Target, a SnoaL-like domain-containing protein from Alphaproteobacteria: MTGLDSWYAYMKSHDRTALWDLLHPDAVFESPVVHSPQRGRDITFKYLSSAEQVLGGPGFTYVGEWRSDNGAVLEFKNVIDGIEINGVDIISFDAEGRITHFKVMVRPLKAINMLHRLMAEQLAAAQS

Starting antibody Fv: VH: QVQLQESGPGLVKPSQTLSLTCSFSGFKDLSSDLDAGWIRQPSGKGLEWLAYIYHDDDTYYNPSLKSRLTISKDTSKNQVSLKITSVTAADTAVYFCARLIADLLYYWGQGTLVTVSS VL: DIQMTQSTSSLSASVGDRVTITCRASQRINEAVAWYQQKPGKAVKLLIYYASFLQSGVPSRFSGSGSGTDYTLTISSLQQEDFATYFCQQSYTDYATFGQGTKLEIK

The two are predicted to dock like this:
Amino acid sequence: MTGLDSWYAYMKSHDRTALWDLLHPDAVFESPVVHSPQRGRDITFKYLSSAEQVLGGPGFTYVGEWRSDNGAVLEFKNVIDGIEINGVDIISFDAEGRITHFKVMVRPLKAINMLHRLMAEQLAAAQS
Amino acid sequence: QVQLQESGPGLVKPSQTLSLTCSFSGFKDLSSDLDAGWIRQPSGKGLEWLAYIYHDDDTYYNPSLKSRLTISKDTSKNQVSLKITSVTAADTAVYFCARLIADLLYYWGQGTLVTVSS
Amino acid sequence: DIQMTQSTSSLSASVGDRVTITCRASQRINEAVAWYQQKPGKAVKLLIYYASFLQSGVPSRFSGSGSGTDYTLTISSLQQEDFATYFCQQSYTDYATFGQGTKLEIK
């Protein structure tokens, strides 16, 4: 099973153990809404599982896919709180199919602002 | 209950090094994602940002104080520290630590007063 | 370097009043503004982030608005516990810059 196949399986199952196993120990997450990269498997997992809580509802759909030997770009759409969201997941995999880098870019500006709010709330809720 | 607690010397003589520590308790997820900052407030004045340290040890300093500041962390103790060298009376202030969540200064300590005096 | 200016250093008001506190950025900052409440001897409290979003647990009488360079914090019906100093802060850059503060006093 390719790393991309494993990612799609996670997206379908929402199994957080599968997400953890898919992440390289040195995985890096780049958020569309915070400046600094999130370096390491633990914080990447926290961001991706929080993003699943924010974006992972029934309105989420992938609408485009571009592959390379070691990665993929996945275009997605969603609507949350009446705001249309269009973004891309830029994912890199190692030879064993583990995620080494996960970058998200989003449009339009209203979607970015809403996602920042919802991500901050979700991450803060997990802290207490 | 989440809590940030600053500790420091209270009184420091001019030209000495001021050392401050912030202890974090009640948080679930500190081992790999502690992002923190220090802010100070001189008596009767506004807030002045001093430094940030991120979970990957990236650091940012106030440019006007940069040569005198060092921020560090000890994740095994859930602590973040700040050192200010060559202090003067202008460094007298209440010092706050804060935790960043998604780049927001989300949680703050109560502050600790440091007085620089002979 | 982005400066944040709160032109009013103190403001007197009575319980029940509507109060507006203003903050001006030296450049456009894309709504990257937070508002904080400070009371003596207590931890500073984040009220509003990204110009208009309330932090969890903040009473609904607080609201924020603004765009470009001009931002406001509004308290719709003052309560006794709202007498404090209020700071705006830009979060547009990798460094933080705070306004000078506006002290809200009884009367």

The site combined a loop running from Val34 to Arg39, a helix carrying Asp42, Ile43 and Lys46, and a C-terminal helix spanning Asn113 to Gln127. VH CDR-H1 and CDR-H2 covered the region around Ile43, with CDR-H1 also reaching the target's C-terminus. CDR-H3 bridged the loop and the C-terminal helix, while VL met His35, Asn113 and Arg117.

All structures and outcomes here were predicted by computation, and none was measured experimentally. Numbering is sequential along each chain, and antibody residues are marked VH or VL.

## Trial 1: VH H55Y

Predicted affinity increased with VH H55Y in CDR-H2. Like histidine, tyrosine lay against target Gln38, Arg39 and Ile43 and hydrogen-bonded to the Arg39 backbone, but it also bonded to the backbone of Pro37. The longer side chain probably fitted this surface better, although VH Asp56 lost its salt bridge to Arg39. The variant became the parent, the best design so far.

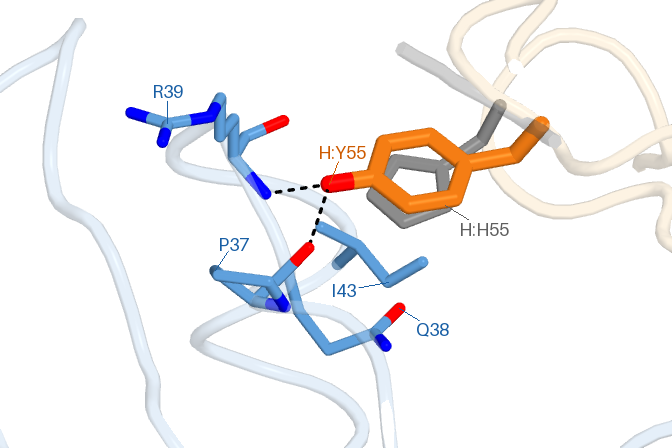
VH H55Y, with the old side chain gray, the new one orange, and target Pro37, Gln38, Arg39 and Ile43 blue. Here and below, any dashes link polar atoms that lie close in one sampled model; the text goes by what most predictions agree on, which may be fewer bonds.

## Trial 2: VH D103R

With VH D103R in CDR-H3, computed binding went down sharply. Aspartate had rested against target Val34 and hydrogen-bonded to the His35 backbone. Arginine, long and positive, seemed ill-suited to replace a short hydrogen-bond acceptor, but the variant could not be placed reliably on the target. The parent was kept.

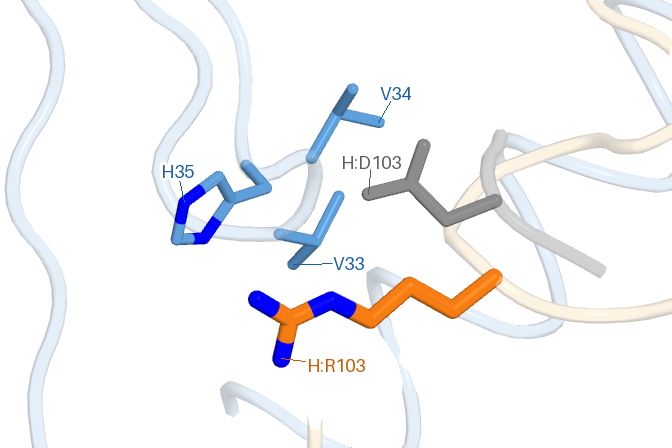
VH D103R overlaid on the parent's pose, beside target Val33, Val34 and His35.

## Trial 3: VL F53T

The CDR-L2 variant VL F53T was predicted to bind more tightly. Phenylalanine had touched target Asn113 and Arg117, whereas threonine touched only Arg117. Nearby, VL Tyr49 gained contact with His116, and VL Ser56 formed a hydrogen bond to Glu121. The smaller residue may have let its neighbours settle against the helix. The mutation was carried forward.

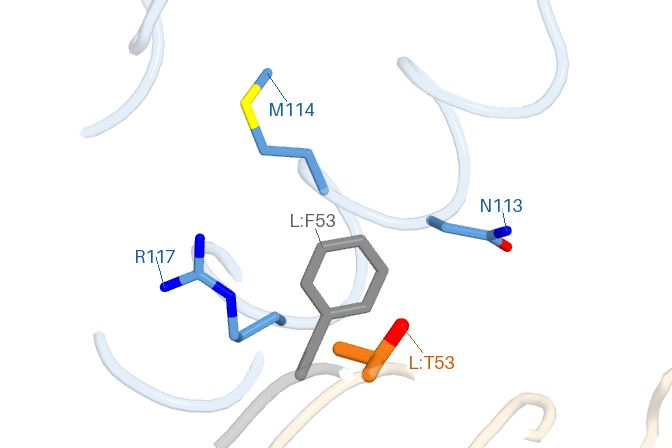
VL F53T with target Asn113, Met114 and Arg117.

## Trial 4: VH Y106S

The modelled interface deteriorated greatly with VH Y106S in CDR-H3. Tyrosine had covered target Ala120 and Ala124, whose small side chains leave room for a ring on the helix surface. Serine made no lasting contact, probably being too short. Hydrogen bonds from elsewhere in the antibody to Arg117, Glu121 and Gln127 also disappeared. Tyrosine stayed.

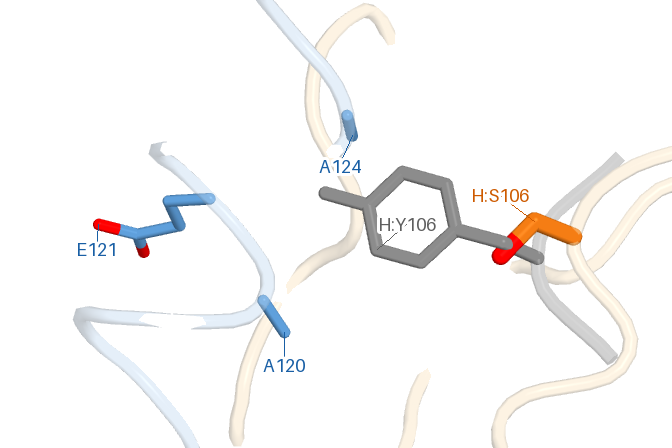
VH Y106S with target Ala120, Glu121 and Ala124.

## Trial 5: VH Y55M

VH Y55M left predicted affinity about the same. Methionine gave up tyrosine's backbone hydrogen bonds and lay against target Ser36, Gln38 and Ile43. Other residues gained hydrogen bonds to His35 and Tyr47 and lost ones to Arg117 and Gln127. Either these changes balanced out, or packing near Ile43 mattered more than the tyrosine hydroxyl. The parent was retained.

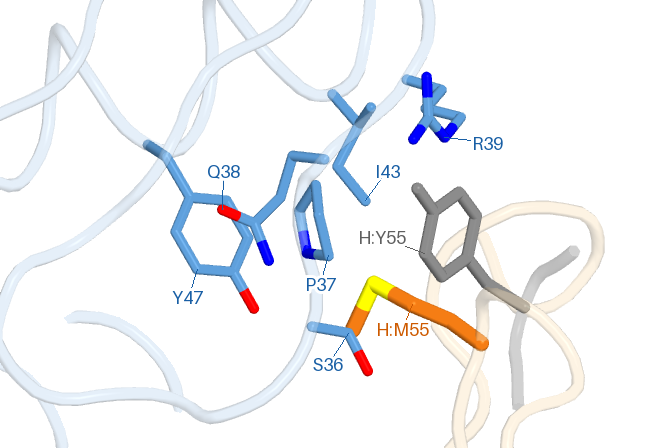
VH Y55M with target Ser36 through Arg39, Ile43 and Tyr47.

## Trial 6: VL Y50L

Computed binding held steady with VL Y50L in CDR-L2. Tyrosine had contacted target Asn113, and leucine met His116 instead. The hydrogen bonds from VL Tyr49 to Arg117 and VL Ser56 to Glu121 were lost, suggesting that they were dispensable or offset by the new packing. The mutation was not adopted.

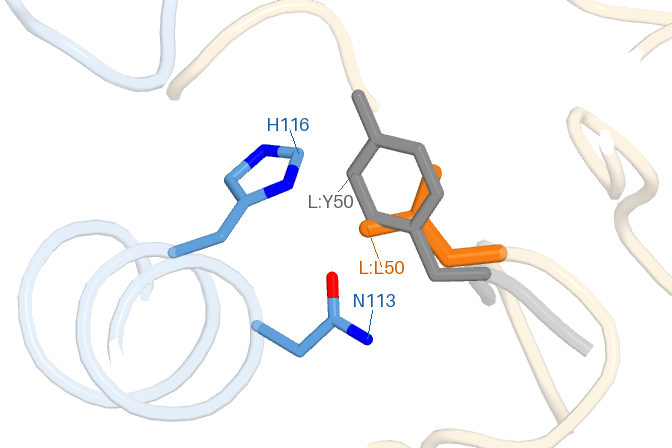
VL Y50L with target Asn113 and His116.

## Trial 7: VH G26I

VH G26I in CDR-H1 was expected to hurt binding. Glycine had only grazed target Gln127 and Ser128, and isoleucine found no stable contact. Nearby VH Lys28 lost its hydrogen bonds to the backbone of those residues. Glycine permits backbone angles that isoleucine disfavors, so the mutation may have reshaped the loop. Glycine was kept.

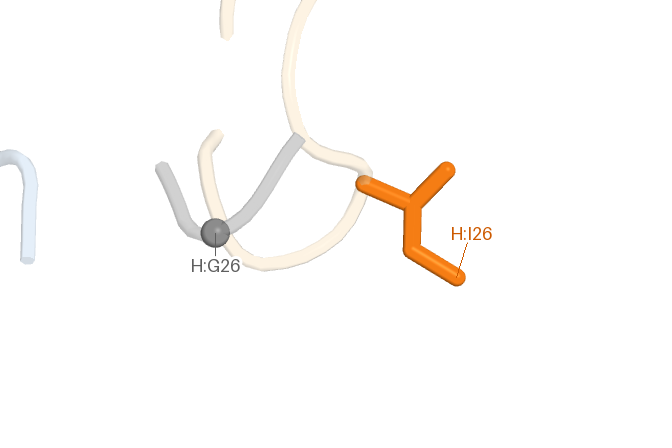
VH G26I with the parent overlaid on the variant's pose and no target residue near enough to draw.

## Trial 8: VH D103I

Predicted affinity decreased steeply with VH D103I. The complex was too uncertain to assign new contacts. Isoleucine could in principle pack beside target Val34, but its side chain cannot hydrogen-bond to the His35 backbone. Together with the arginine result, this suggested a need for a short polar acceptor. Aspartate remained.

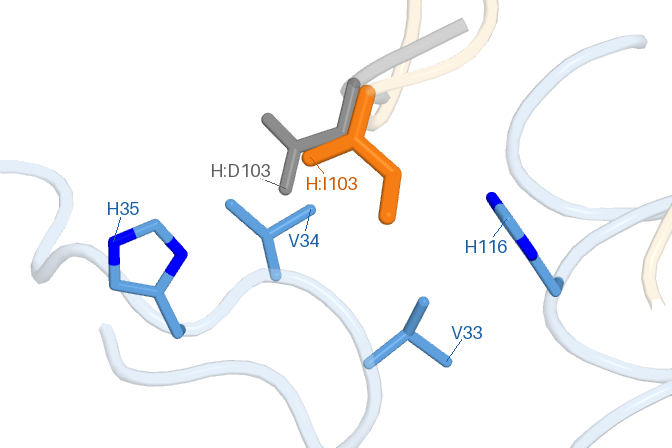
VH D103I with target Val33, Val34, His35 and His116.

## Trial 9: VH A102R

The CDR-H3 variant VH A102R was predicted to bind far more weakly. Alanine had sat against target Ala120, its backbone hydrogen-bonded to His116. Arginine instead contacted Val34, Gln38 and Tyr47, and the antibody took a different pose. The original arrangement probably had no room for so large a charged residue. The parent stood.

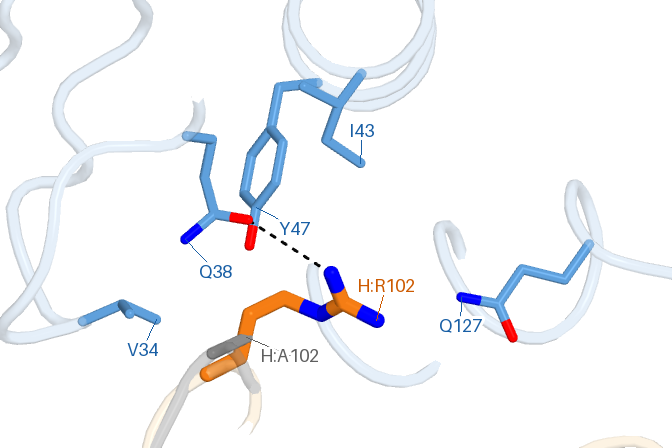
VH A102R with the parent overlaid on the variant's pose, showing target Val34, Gln38, Ile43, Tyr47 and Gln127.

## Trial 10: VH A102I

VH A102I sent computed binding far down. Isoleucine kept alanine's contacts and also reached target Val34, Tyr47, Met119 and Leu123. However, adjacent VH Asp103 lost its hold on Val34 and the His35 backbone. The added bulk apparently displaced a neighbour that mattered more than the extra hydrophobic packing. Alanine was retained.

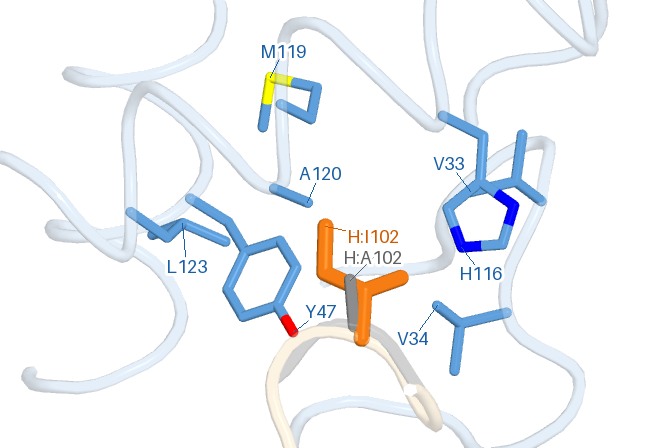
VH A102I among target Val34, Tyr47, His116, Met119, Ala120 and Leu123.

## Trial 11: VL Y49E

The framework mutation VL Y49E was expected neither to help nor to hurt. Glutamate preserved tyrosine's packing against target Arg117 and its hydrogen bond to that residue's backbone, while a hydrogen bond to His116 replaced the packing there. An acidic side chain seemed to suit this basic patch as well as a ring did. The parent kept tyrosine.

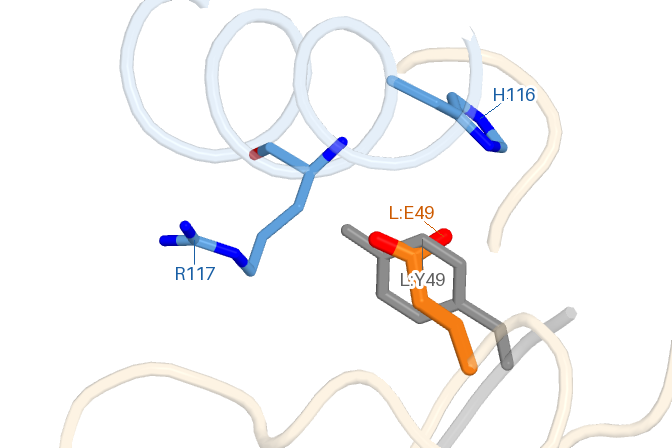
VL Y49E with target His116 and Arg117.

## Trial 12: VL Y49R

With VL Y49R, the modelled interface deteriorated severely. Arginine retained the contacts with target Arg117 but not His116. VL Ser56 also lost its bond to Glu121, although that loss had been tolerated in trial 6. Since tyrosine and glutamate both served here, a positive charge beside Arg117 was the likelier problem. The mutation was dropped.

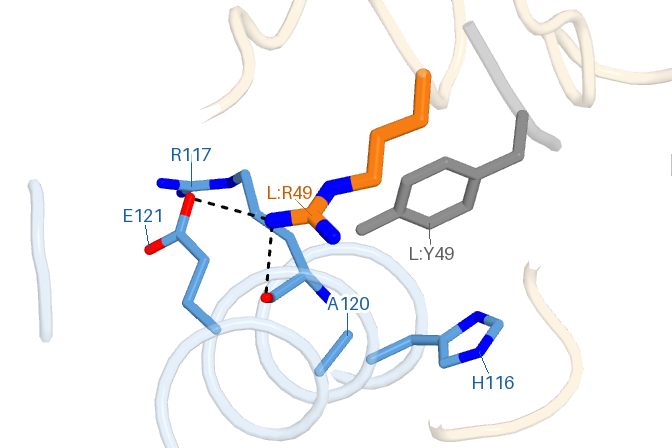
VL Y49R with target His116, Arg117, Ala120 and Glu121.

## Trial 13: VH S32I

Computed binding went up with VH S32I in CDR-H1. In the parent, serine only brushed target Asp42, Ile43 and Lys46. Isoleucine packed against Asp42 and Ile43, plausibly giving the latter a hydrophobic partner, while VH Tyr55 lost its packing against Arg39. This variant became the parent.

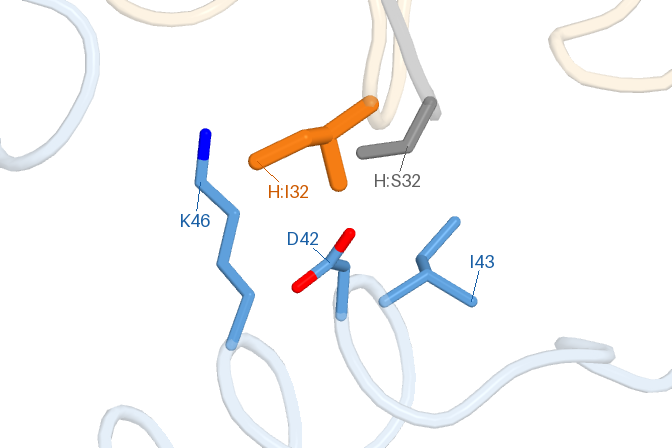
VH S32I with target Asp42, Ile43 and Lys46.

## Trial 14: VL A96P

Predicted affinity was essentially unchanged by VL A96P in CDR-L3. Neither alanine nor proline made sustained contact with the target, and the loop apparently tolerated the more rigid residue. The mutation was not carried forward.

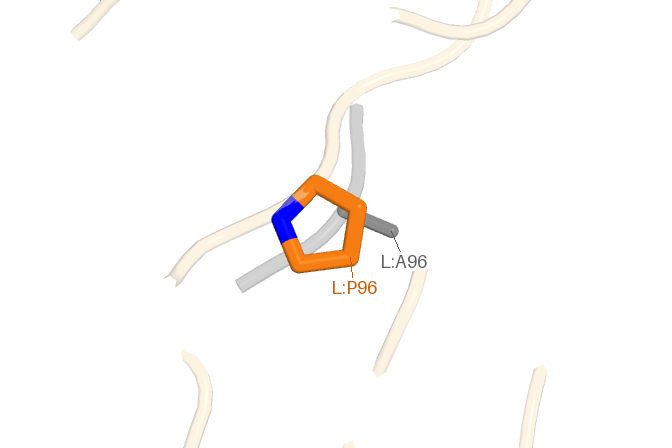
VL A96P, with no target residue close enough to show.

## Trial 15: VH Y106K

VH Y106K was expected to hurt binding badly. Lysine lost tyrosine's contacts with target Ala120 and Ala124 and formed no steady replacement, while VH Phe27 lost contact with Gln127. As with serine, the likely cause was the missing ring, whose broad face a flexible, charged chain could not supply. The parent was kept.

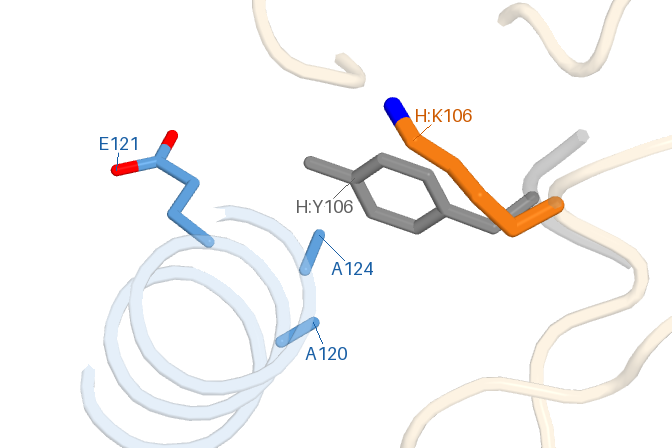
VH Y106K with target Ala120, Glu121 and Ala124.

## Trial 16: VH Y107H

A large decrease in predicted affinity followed VH Y107H in CDR-H3. Tyrosine had leaned on target Ala124. The smaller, more polar histidine may have covered it poorly, but no dependable structure emerged, so the cause remained uncertain. Tyrosine stayed.

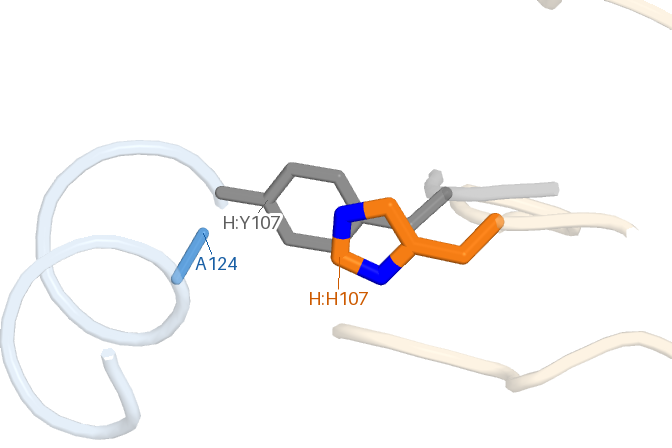
VH Y107H with target Ala124.

## The final design and what the target wanted

The best design combined VH H55Y, VH S32I and VL F53T. It was predicted to bind far more tightly than the start, with a confidently modelled interface.

Final Fv: VH: QVQLQESGPGLVKPSQTLSLTCSFSGFKDLSIDLDAGWIRQPSGKGLEWLAYIYYDDDTYYNPSLKSRLTISKDTSKNQVSLKITSVTAADTAVYFCARLIADLLYYWGQGTLVTVSS VL: DIQMTQSTSSLSASVGDRVTITCRASQRINEAVAWYQQKPGKAVKLLIYYASTLQSGVPSRFSGSGSGTDYTLTISSLQQEDFATYFCQQSYTDYATFGQGTKLEIK

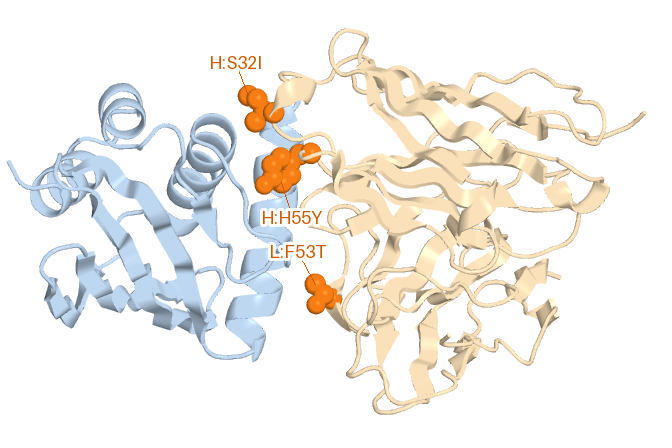
The final complex, with the target pale blue, the antibody pale orange, and the side chains changed from the start as orange spheres.

The predictions favored a closely fitted CDR-H3 at the core: a small residue at VH 102 against target Ala120, aspartate at VH 103 for the His35 backbone, and tyrosines at VH 106 and 107 over the alanine patch of the C-terminal helix. VH Lys28, Asp33 and Arg99 supplied polar contacts to Gln127, with VH Asp33 also pairing with Lys46, but none of them was varied.

Around that core, the models preferred hydrophobic isoleucine at VH 32, tyrosine or methionine at VH 55 beside Ile43, and compact threonine at VL 53. VL 49 accepted tyrosine or glutamate, and VL 50 tyrosine or leucine. The predictions argued against positive charge at VL 49, a branched residue in place of VH Gly26, loss of VH Asp103 or either CDR-H3 tyrosine, and bulk at VH 102, even when it added contacts.